# Nanobody changes at the surface of a plant HMA domain

A glutamate on one strand of the target, an HMA domain-containing protein from Mesangiospermae, meets all three CDR loops of the starting nanobody. Nearby lie a largely nonpolar sheet surface and a proline-rich tail. Every structure and binding effect here is computed rather than measured.

Target sequence: MDYRLYCMTLRMNIDCNGCYHKIRRALLQMQELESHLIDRKHGRVSVCGAFIPQDVAIKIRKRTNRRVEILEVREAAPPPPPPAAGGGGDGGAGHMA

Starting nanobody: QLQLVETGGGLVKPGGSLRLSCVVSGFTLSSAIMAWVRQAPGKELEWVSDIHLRTGRIYYADSVKGRFTISTDNAKNTLYLQMSSLKPEDTAVYYCARIEFSPISIKYYWGQGTQVTVSS

Predicted starting complex, target first:
Amino acid sequence: MDYRLYCMTLRMNIDCNGCYHKIRRALLQMQELESHLIDRKHGRVSVCGAFIPQDVAIKIRKRTNRRVEILEVREAAPPPPPPAAGGGGDGGAGHMA
Amino acid sequence: QLQLVETGGGLVKPGGSLRLSCVVSGFTLSSAIMAWVRQAPGKELEWVSDIHLRTGRIYYADSVKGRFTISTDNAKNTLYLQMSSLKPEDTAVYYCARIEFSPISIKYYWGQGTQVTVSS
């Protein structure tokens, strides 16, 4: 099974405080999600972690009983090889683009 | 400034064992993944194992499952890879990596690597 990291942006209707809290509670209970952002103003939810994007979208829909539309999926590409050894551990600052 | 330093590599005969260490220094966040990634000569990077620091959840590649064990010692800020039943195909440079998550992006930090050679 391939190990892959993703960030994903979902469109969801978040038009009330109860809606926001239900979504937040669902996200916090999903251990495969390492981080999230709920953009209530634009009705968007962003998540990052080690997951299969469609499985997460389905789980969020089931736990919140709300439509979920996947707007974007970005896979973290396999990182390039580190710079030549020199004792400095921060050769690239963790950015792979 | 975050630094990752690997040690413990060396030459070992087939069937032998080695323990790799990765000492983490600098400020660290609890919401991260620590990983071992290897690159054999002329091959692409292979994700060997990782541990989610927040949950303790662990992953192993099929090629090493049952032979390698990842662990941490939080008091020493150290990540370990215990390698047993080593094979010639395990020969590679082994890198320690730390993966940090922001709400919309993923950041990688790498060590310098340590050579493991499995040969008669």
């Amino acid at each position: 099974m391939d190990y892959r990291l993703y960030c994903m942006t979902l469109r969801m209707n978040i038009d009330c405080n109860g809606c926001y809290h239900k979504i937040r509670r669902a996200l916090l209970q999903m251990q495969e999600l390492e981080s999230h952002l709920i953009d209530r103003k634009h009705g968007r939810v962003s998540v990052c972690g080690a997951f299969i994007p469609q499985d997460v979208a389905i789980k969020i829909r089931k736990r919140t009983n709300r439509r979920v539309e996947i707007l974007e999926v970005r896979e973290a590409a396999p990182p390039p090889p580190p710079p030549a050894a020199g004792g400095g551990g921060d050769g690239g600052a963790g950015h792979m683009a | 400034q975050l630094q990752l330093v690997e040690t413990g590599g060396g030459l070992v005969k087939p069937g032998g064992s080695l323990r790799l260490s990765c000492v983490v220094s600098g400020f660290t966040l609890s919401s991260a993944i620590m990983a071992w990634v290897r690159q054999a000569p002329g091959k692409e990077l292979e994700w060997v194992s990782d541990i989610h620091l927040r949950t303790g959840r662990i992953y192993y590649a099929d090629s090493v499952k049952g032979r390698f064990t990842i662990s941490t010692d939080n008091a020493k800020n150290t990540l370990y890879l215990q390698m047993s039943s080593l094979k010639p195909e395990d020969t590679a440079v082994y890198y320690c990596a730390r993966i940090e998550f922001s709400p919309i992006s993923i950041k990688y930090y790498w060590g310098q690597g340590t050579q493991v050679t499995v040969s008669s």

Numbering is sequential along each chain, not by antibody convention; the glutamate is target E34. All changes are in the binder, and each design is compared with the incumbent, the best so far.

## Design 1: P103→G

In CDR3, P103 rests against target L37. Glycine is predicted to be advantageous, and this design becomes the incumbent. The pose shifts, and the G103 backbone hydrogen-bonds to target S35. Glycine's flexibility and backbone NH, both lacking in proline, may help the loop meet this strand.

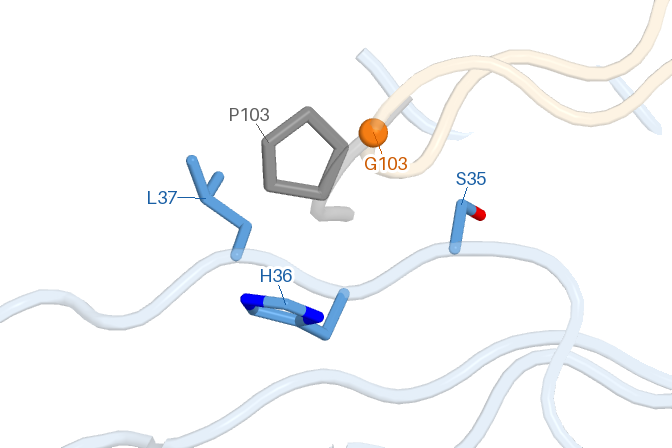
P103→G beside target S35 and L37, with the old side chain gray, the new residue orange and the target blue. Only one of the repeated predictions is pictured each time, with dashes for its possible hydrogen bonds; the description keeps to bonds found in a majority of the models.

## Design 2: F101→D

The CDR3 ring of F101 contacts target C7, E34, C48 and G49. Aspartate is predicted to be severely damaging. No reliable pose emerges, probably because a negative charge replaces a hydrophobic anchor next to an acidic target residue.

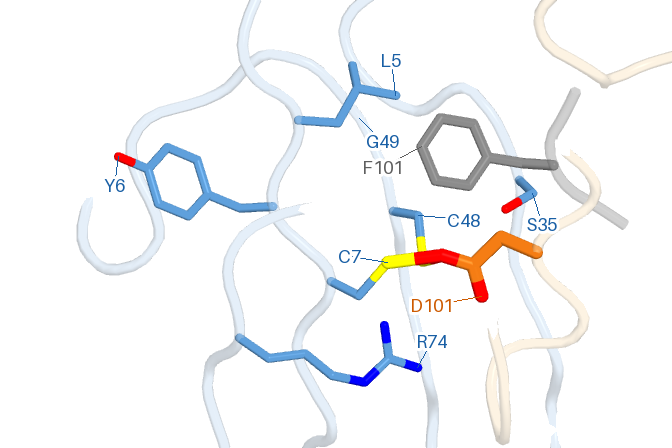
F101→D with target L5, C7, C48 and G49.

## Design 3: S102→W

S102 in CDR3 only grazes target S35. The change is predicted to be damaging. Tryptophan finds no lasting partner, while binder I104 gains target C48 and binder I106 loses target C7. Its bulk may disturb the loop.

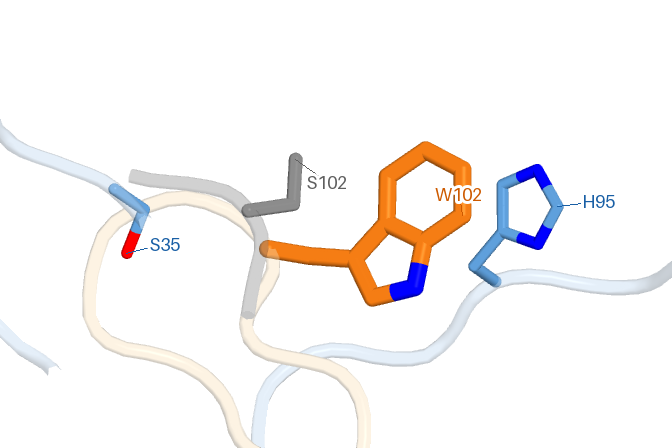
S102→W near target S35 and H95.

## Design 4: I106→V

Further along CDR3, I106 lies against target C7, A76 and M96. Shortening it is predicted to be damaging. Valine merely brushes target A93, and framework L45 loses target P80 and P81. In this pose, the smaller side chain seems unable to reach the isoleucine's partners.

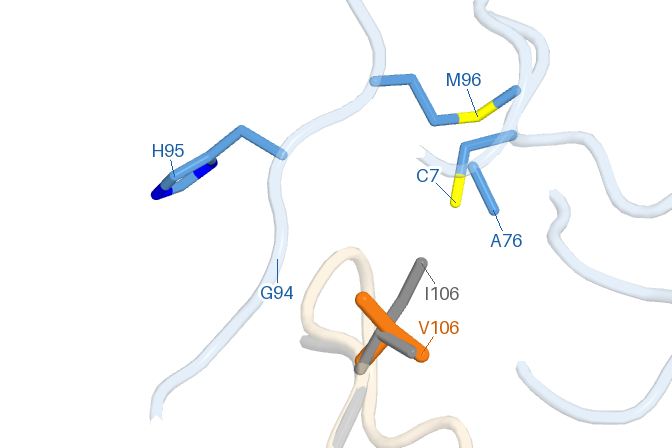
I106→V with target C7, A76 and M96.

## Design 5: L29→S, H52→R and T55→S

L29 in CDR1 has no steady partner. In CDR2, H52 touches target E32 and A50 and hydrogen-bonds to E34, while T55 touches target Q31 and E32. Together the changes are predicted to be advantageous, and all three are carried forward.

S29 still lacks a partner, R52 skims target Y3, E34 and A50, and S55 keeps target Q31. The pose shifts, giving binder S31 hydrogen bonds to target E34 and bringing framework W47 onto target Y3, although other contacts lapse. This reseating may explain the gain, which cannot be assigned to one change.

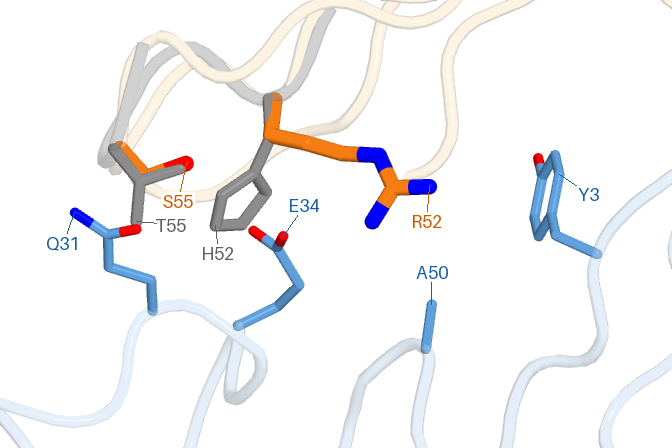
H52→R and T55→S near target Y3, Q31, E34 and A50, with the old binder overlaid on the new pose.

## Design 6: S31→N

From CDR1, S31 hydrogen-bonds to the backbone and side chain of target E34. Asparagine is predicted to be tolerated, with no clear difference, so the incumbent stays. N31 makes only glancing contact with the glutamate, suggesting that serine's bonds are dispensable.

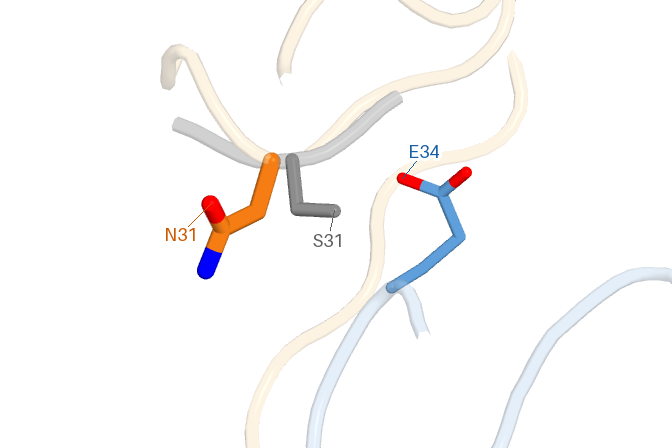
S31→N beside target E34.

## Design 7: I106→V

In the current incumbent, I106 contacts target C7 and A76. Valine is predicted to be advantageous here and is kept. It retains target A76 and trades C7 for C48. The same change was unfavorable in design 4, so the intervening pose shift has probably created a place that suits a shorter side chain.

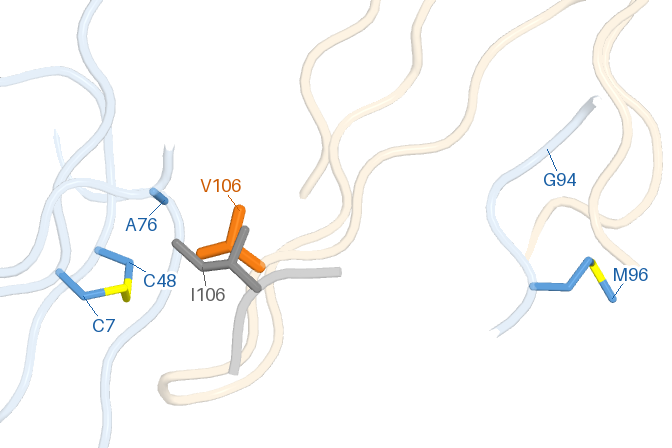
I106→V with target C7, C48 and A76.

## Design 8: I104→G

I104 in CDR3 leans on target L37, and its backbone hydrogen-bonds to target R74. Removing the side chain is predicted to be damaging. The backbone bond survives but the leucine contact goes, which suggests that hydrophobic packing matters here. Glycine may also loosen the loop.

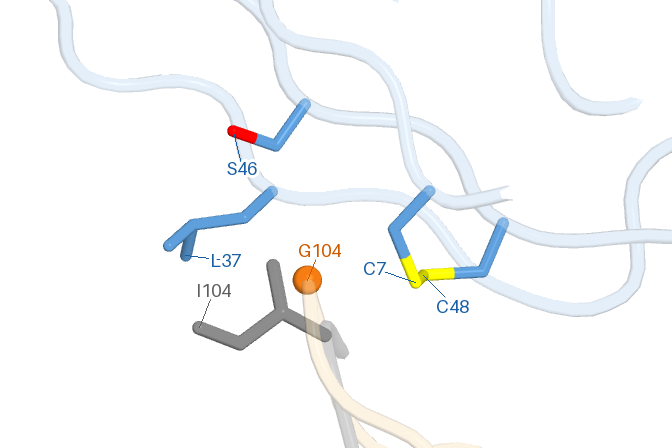
I104→G with target C7, L37, S46 and C48.

## Design 9: R54→A, F101→L and Y108→R

R54 in CDR2 hydrogen-bonds to the target backbone at L28 and L33, and F101 covers target L5, E34 and C48. Y108 in CDR3 bonds to the backbone of target A76 and lies along A77, P78 and P79. The combination is predicted to be severely damaging.

In a shifted pose, A54 has no steady contact and L101 keeps only target E34. R108 preserves the tyrosine's contacts and adds a bond to the target A77 backbone. The losses at 54 and 101 are thus the likelier causes, though neither is isolated.

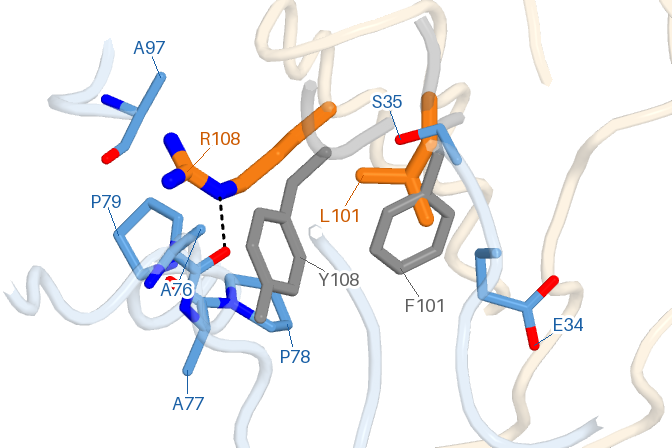
Y108→R and F101→L with target E34, S35 and A76 through P79.

## Design 10: S31→D, I104→G and Y108→F

S31 bonds to the target E34 backbone, I104 engages target L37 and R74, and Y108 follows target A76 through P79. This set is predicted to be highly damaging.

D31 and G104 make only faint contacts. F108 stays along the tail and reaches target L5 but loses the hydrogen bond. The glycine is already unfavorable alone, and repulsion between binder D31 and target E34 may add to the cost.

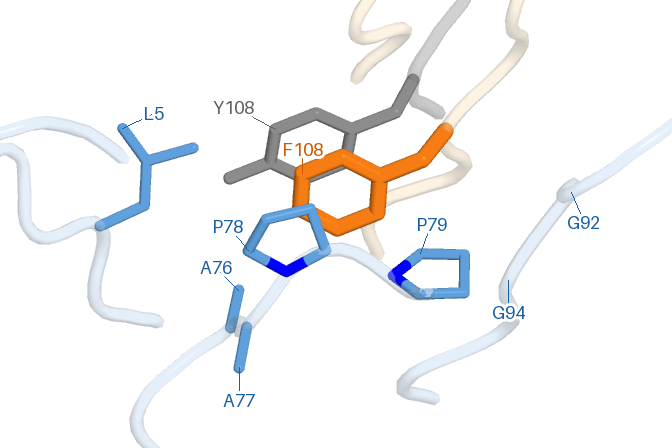
Y108→F with target L5 and A76 through P79.

## Design 11: R54→N

R54 reaches the backbone of target L28 and L33. Substituting asparagine is predicted to be damaging. N54 hydrogen-bonds to target E34 instead, and binder V106 loses target C48. Asparagine is probably too short to span the arginine's backbone partners.

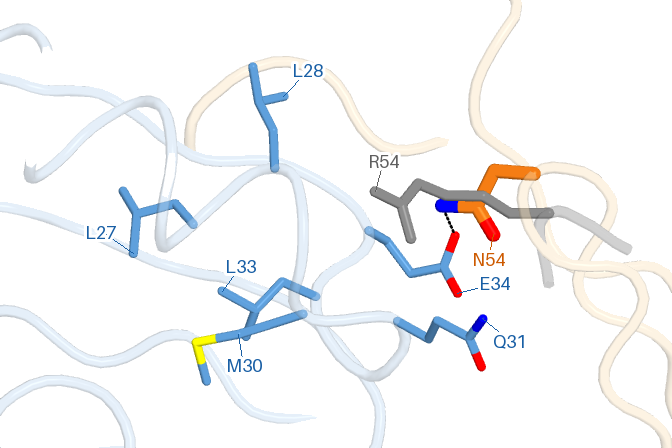
R54→N near target L28, L33 and E34.

## Design 12: Y108→A

Y108 bonds to the target A76 backbone and lines A77 through P79. Alanine is predicted to be tolerated, roughly matching the incumbent, which is retained. A108 still touches target P78 and P79, while binder R57 gains target Q31 and binder F101 gains target G49. Either the ring contributes little or these contacts compensate.

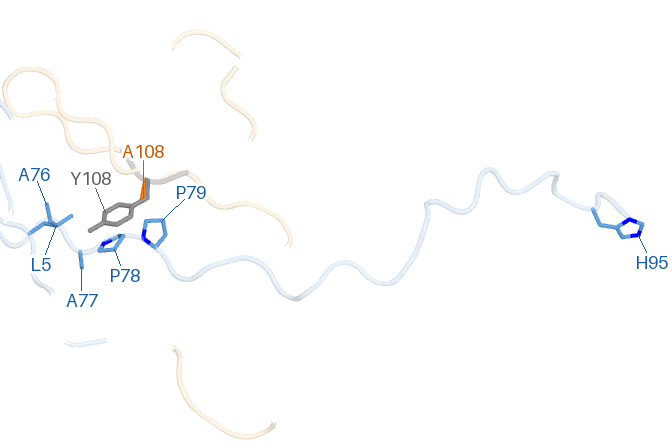
Y108→A beside target A76 through P79.

## Design 13: F101→K

F101 sits against target L5, E34 and C48. A lysine here is predicted to be severely damaging. As with aspartate, the binder cannot be placed with confidence. Both charges fare badly, so this patch appears to need nonpolar packing despite the nearby glutamate.

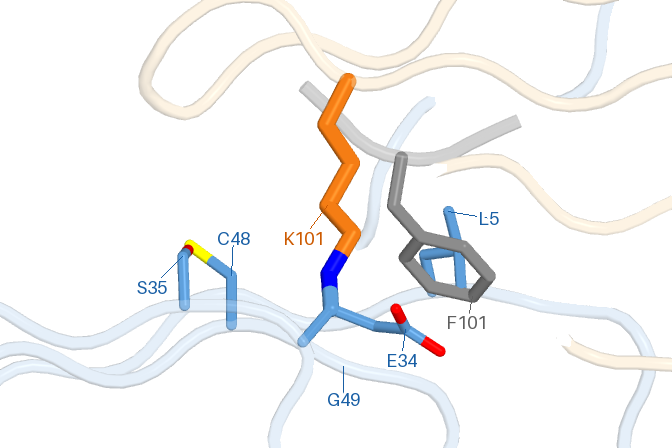
F101→K with target L5, E34 and C48.

## Design 14: R52→V

R52 lightly touches target Y3, E34 and A50. The change is predicted to be highly damaging. Valine grazes only the glutamate. Elsewhere, binder R54 and W110 lose their bonds to target L28 and P79, respectively, and binder V106 loses target C48. The arginine's own contacts do not explain so large an effect; it may support the overall pose or complement the glutamate's charge.

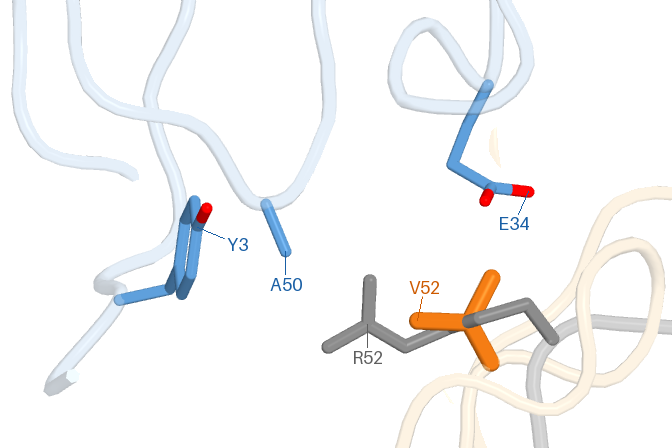
R52→V near target Y3, E34 and A50.

## Design 15: R52→H, R54→Y and Y59→E

Within CDR2, R52 skims target Y3, E34 and A50, R54 bonds to target L28 and L33, and Y59 rests on target M1 and Y3. Changing all three is predicted to be damaging. H52 hydrogen-bonds to target E34, but Y54 lacks the backbone bonds and E59 loses target Y3. These losses plausibly outweigh the new bond, though their shares are unknown.

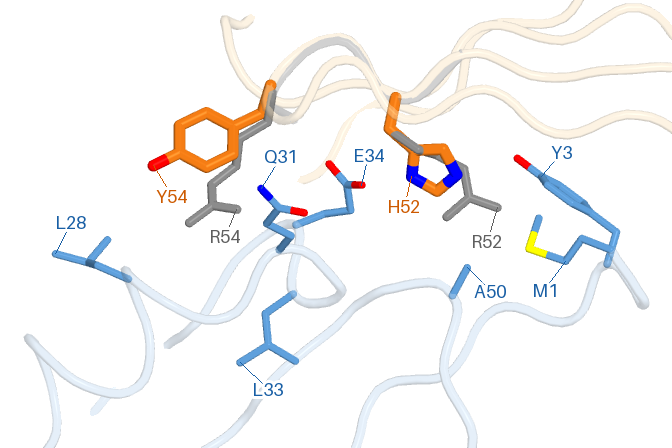
R54→Y and R52→H with target Y3, L28, L33 and E34.

## Design 16: G103→I

G103 meets target S35 through a backbone hydrogen bond. Isoleucine is predicted to be damaging. It keeps that bond and adds contact with target L37, but binder V106 loses target C48. Proline also touches the leucine and trails glycine, suggesting that smallness or flexibility matters more than this contact.

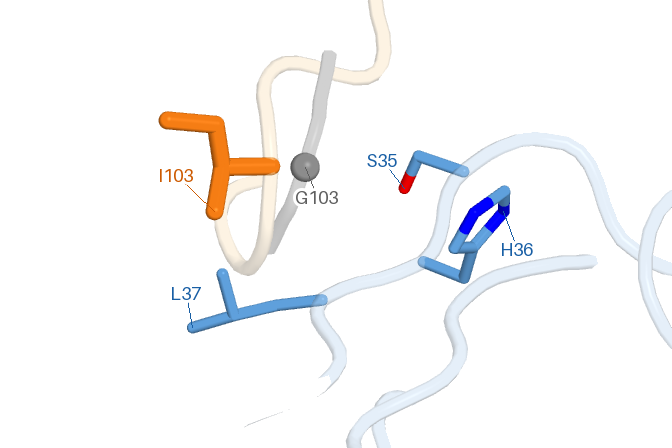
G103→I beside target S35, H36 and L37.

## Design 17: A32→L, S55→T and Y59→I

A32 in CDR1 brushes target E34, S55 contacts target Q31, and Y59 covers target M1 and Y3. Jointly, the changes are predicted to be damaging.

L32 has no steady partner, T55 only grazes target Q31, and I59 keeps just target Y3. As the pose shifts, binder R52 gains a salt bridge to target E34 and binder R54 loses its bond to target L28. Poorer packing may be responsible, but no single change can be blamed.

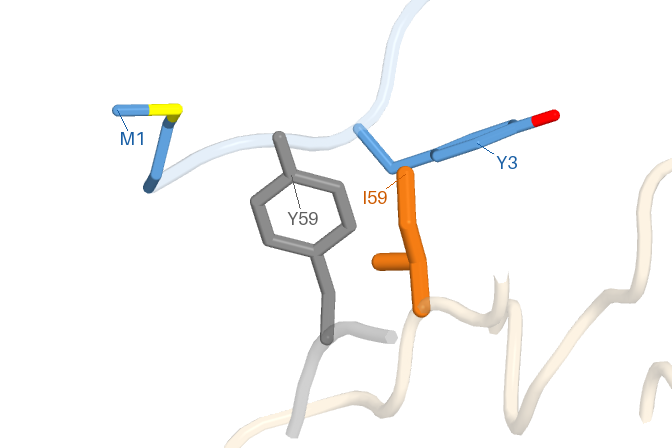
Y59→I with target M1 and Y3.

## The final design and what the target favors

Design 7 is the overall best, carrying L29→S, H52→R, T55→S, P103→G and I106→V. Together these are predicted to be strongly advantageous over the start, and the interface is modelled with confidence.

Final nanobody: QLQLVETGGGLVKPGGSLRLSCVVSGFTSSSAIMAWVRQAPGKELEWVSDIRLRSGRIYYADSVKGRFTISTDNAKNTLYLQMSSLKPEDTAVYYCARIEFSGISVKYYWGQGTQVTVSS

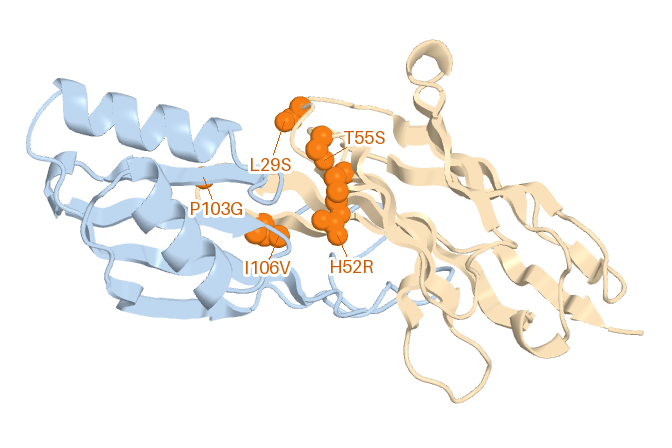
The final complex, with the target pale blue, the binder pale orange and changed side chains as orange spheres.

The predictions favor a CDR3 that lays nonpolar side chains on and beside the target's sheet: aromatic F101 on target L5, E34 and C48, I104 on target L37, and V106 on target C48 and A76. The preferred size at 106 appears to depend on the pose. Glycine suits 103, where the backbone bonds to target S35. In CDR2, they favor arginine at both 52 and 54, the latter reaching the target backbone at L28 and L33.

Framework L45, W47, Y95 and W110 contact the target's prolines, though their importance is untested. Binder positions 31 and 108 are more forgiving, accepting asparagine and alanine, respectively. The predictions argue against charge at 101, bulk at 102 or 103, removing the side chain at 104, and shortening either CDR2 arginine at 52 or 54.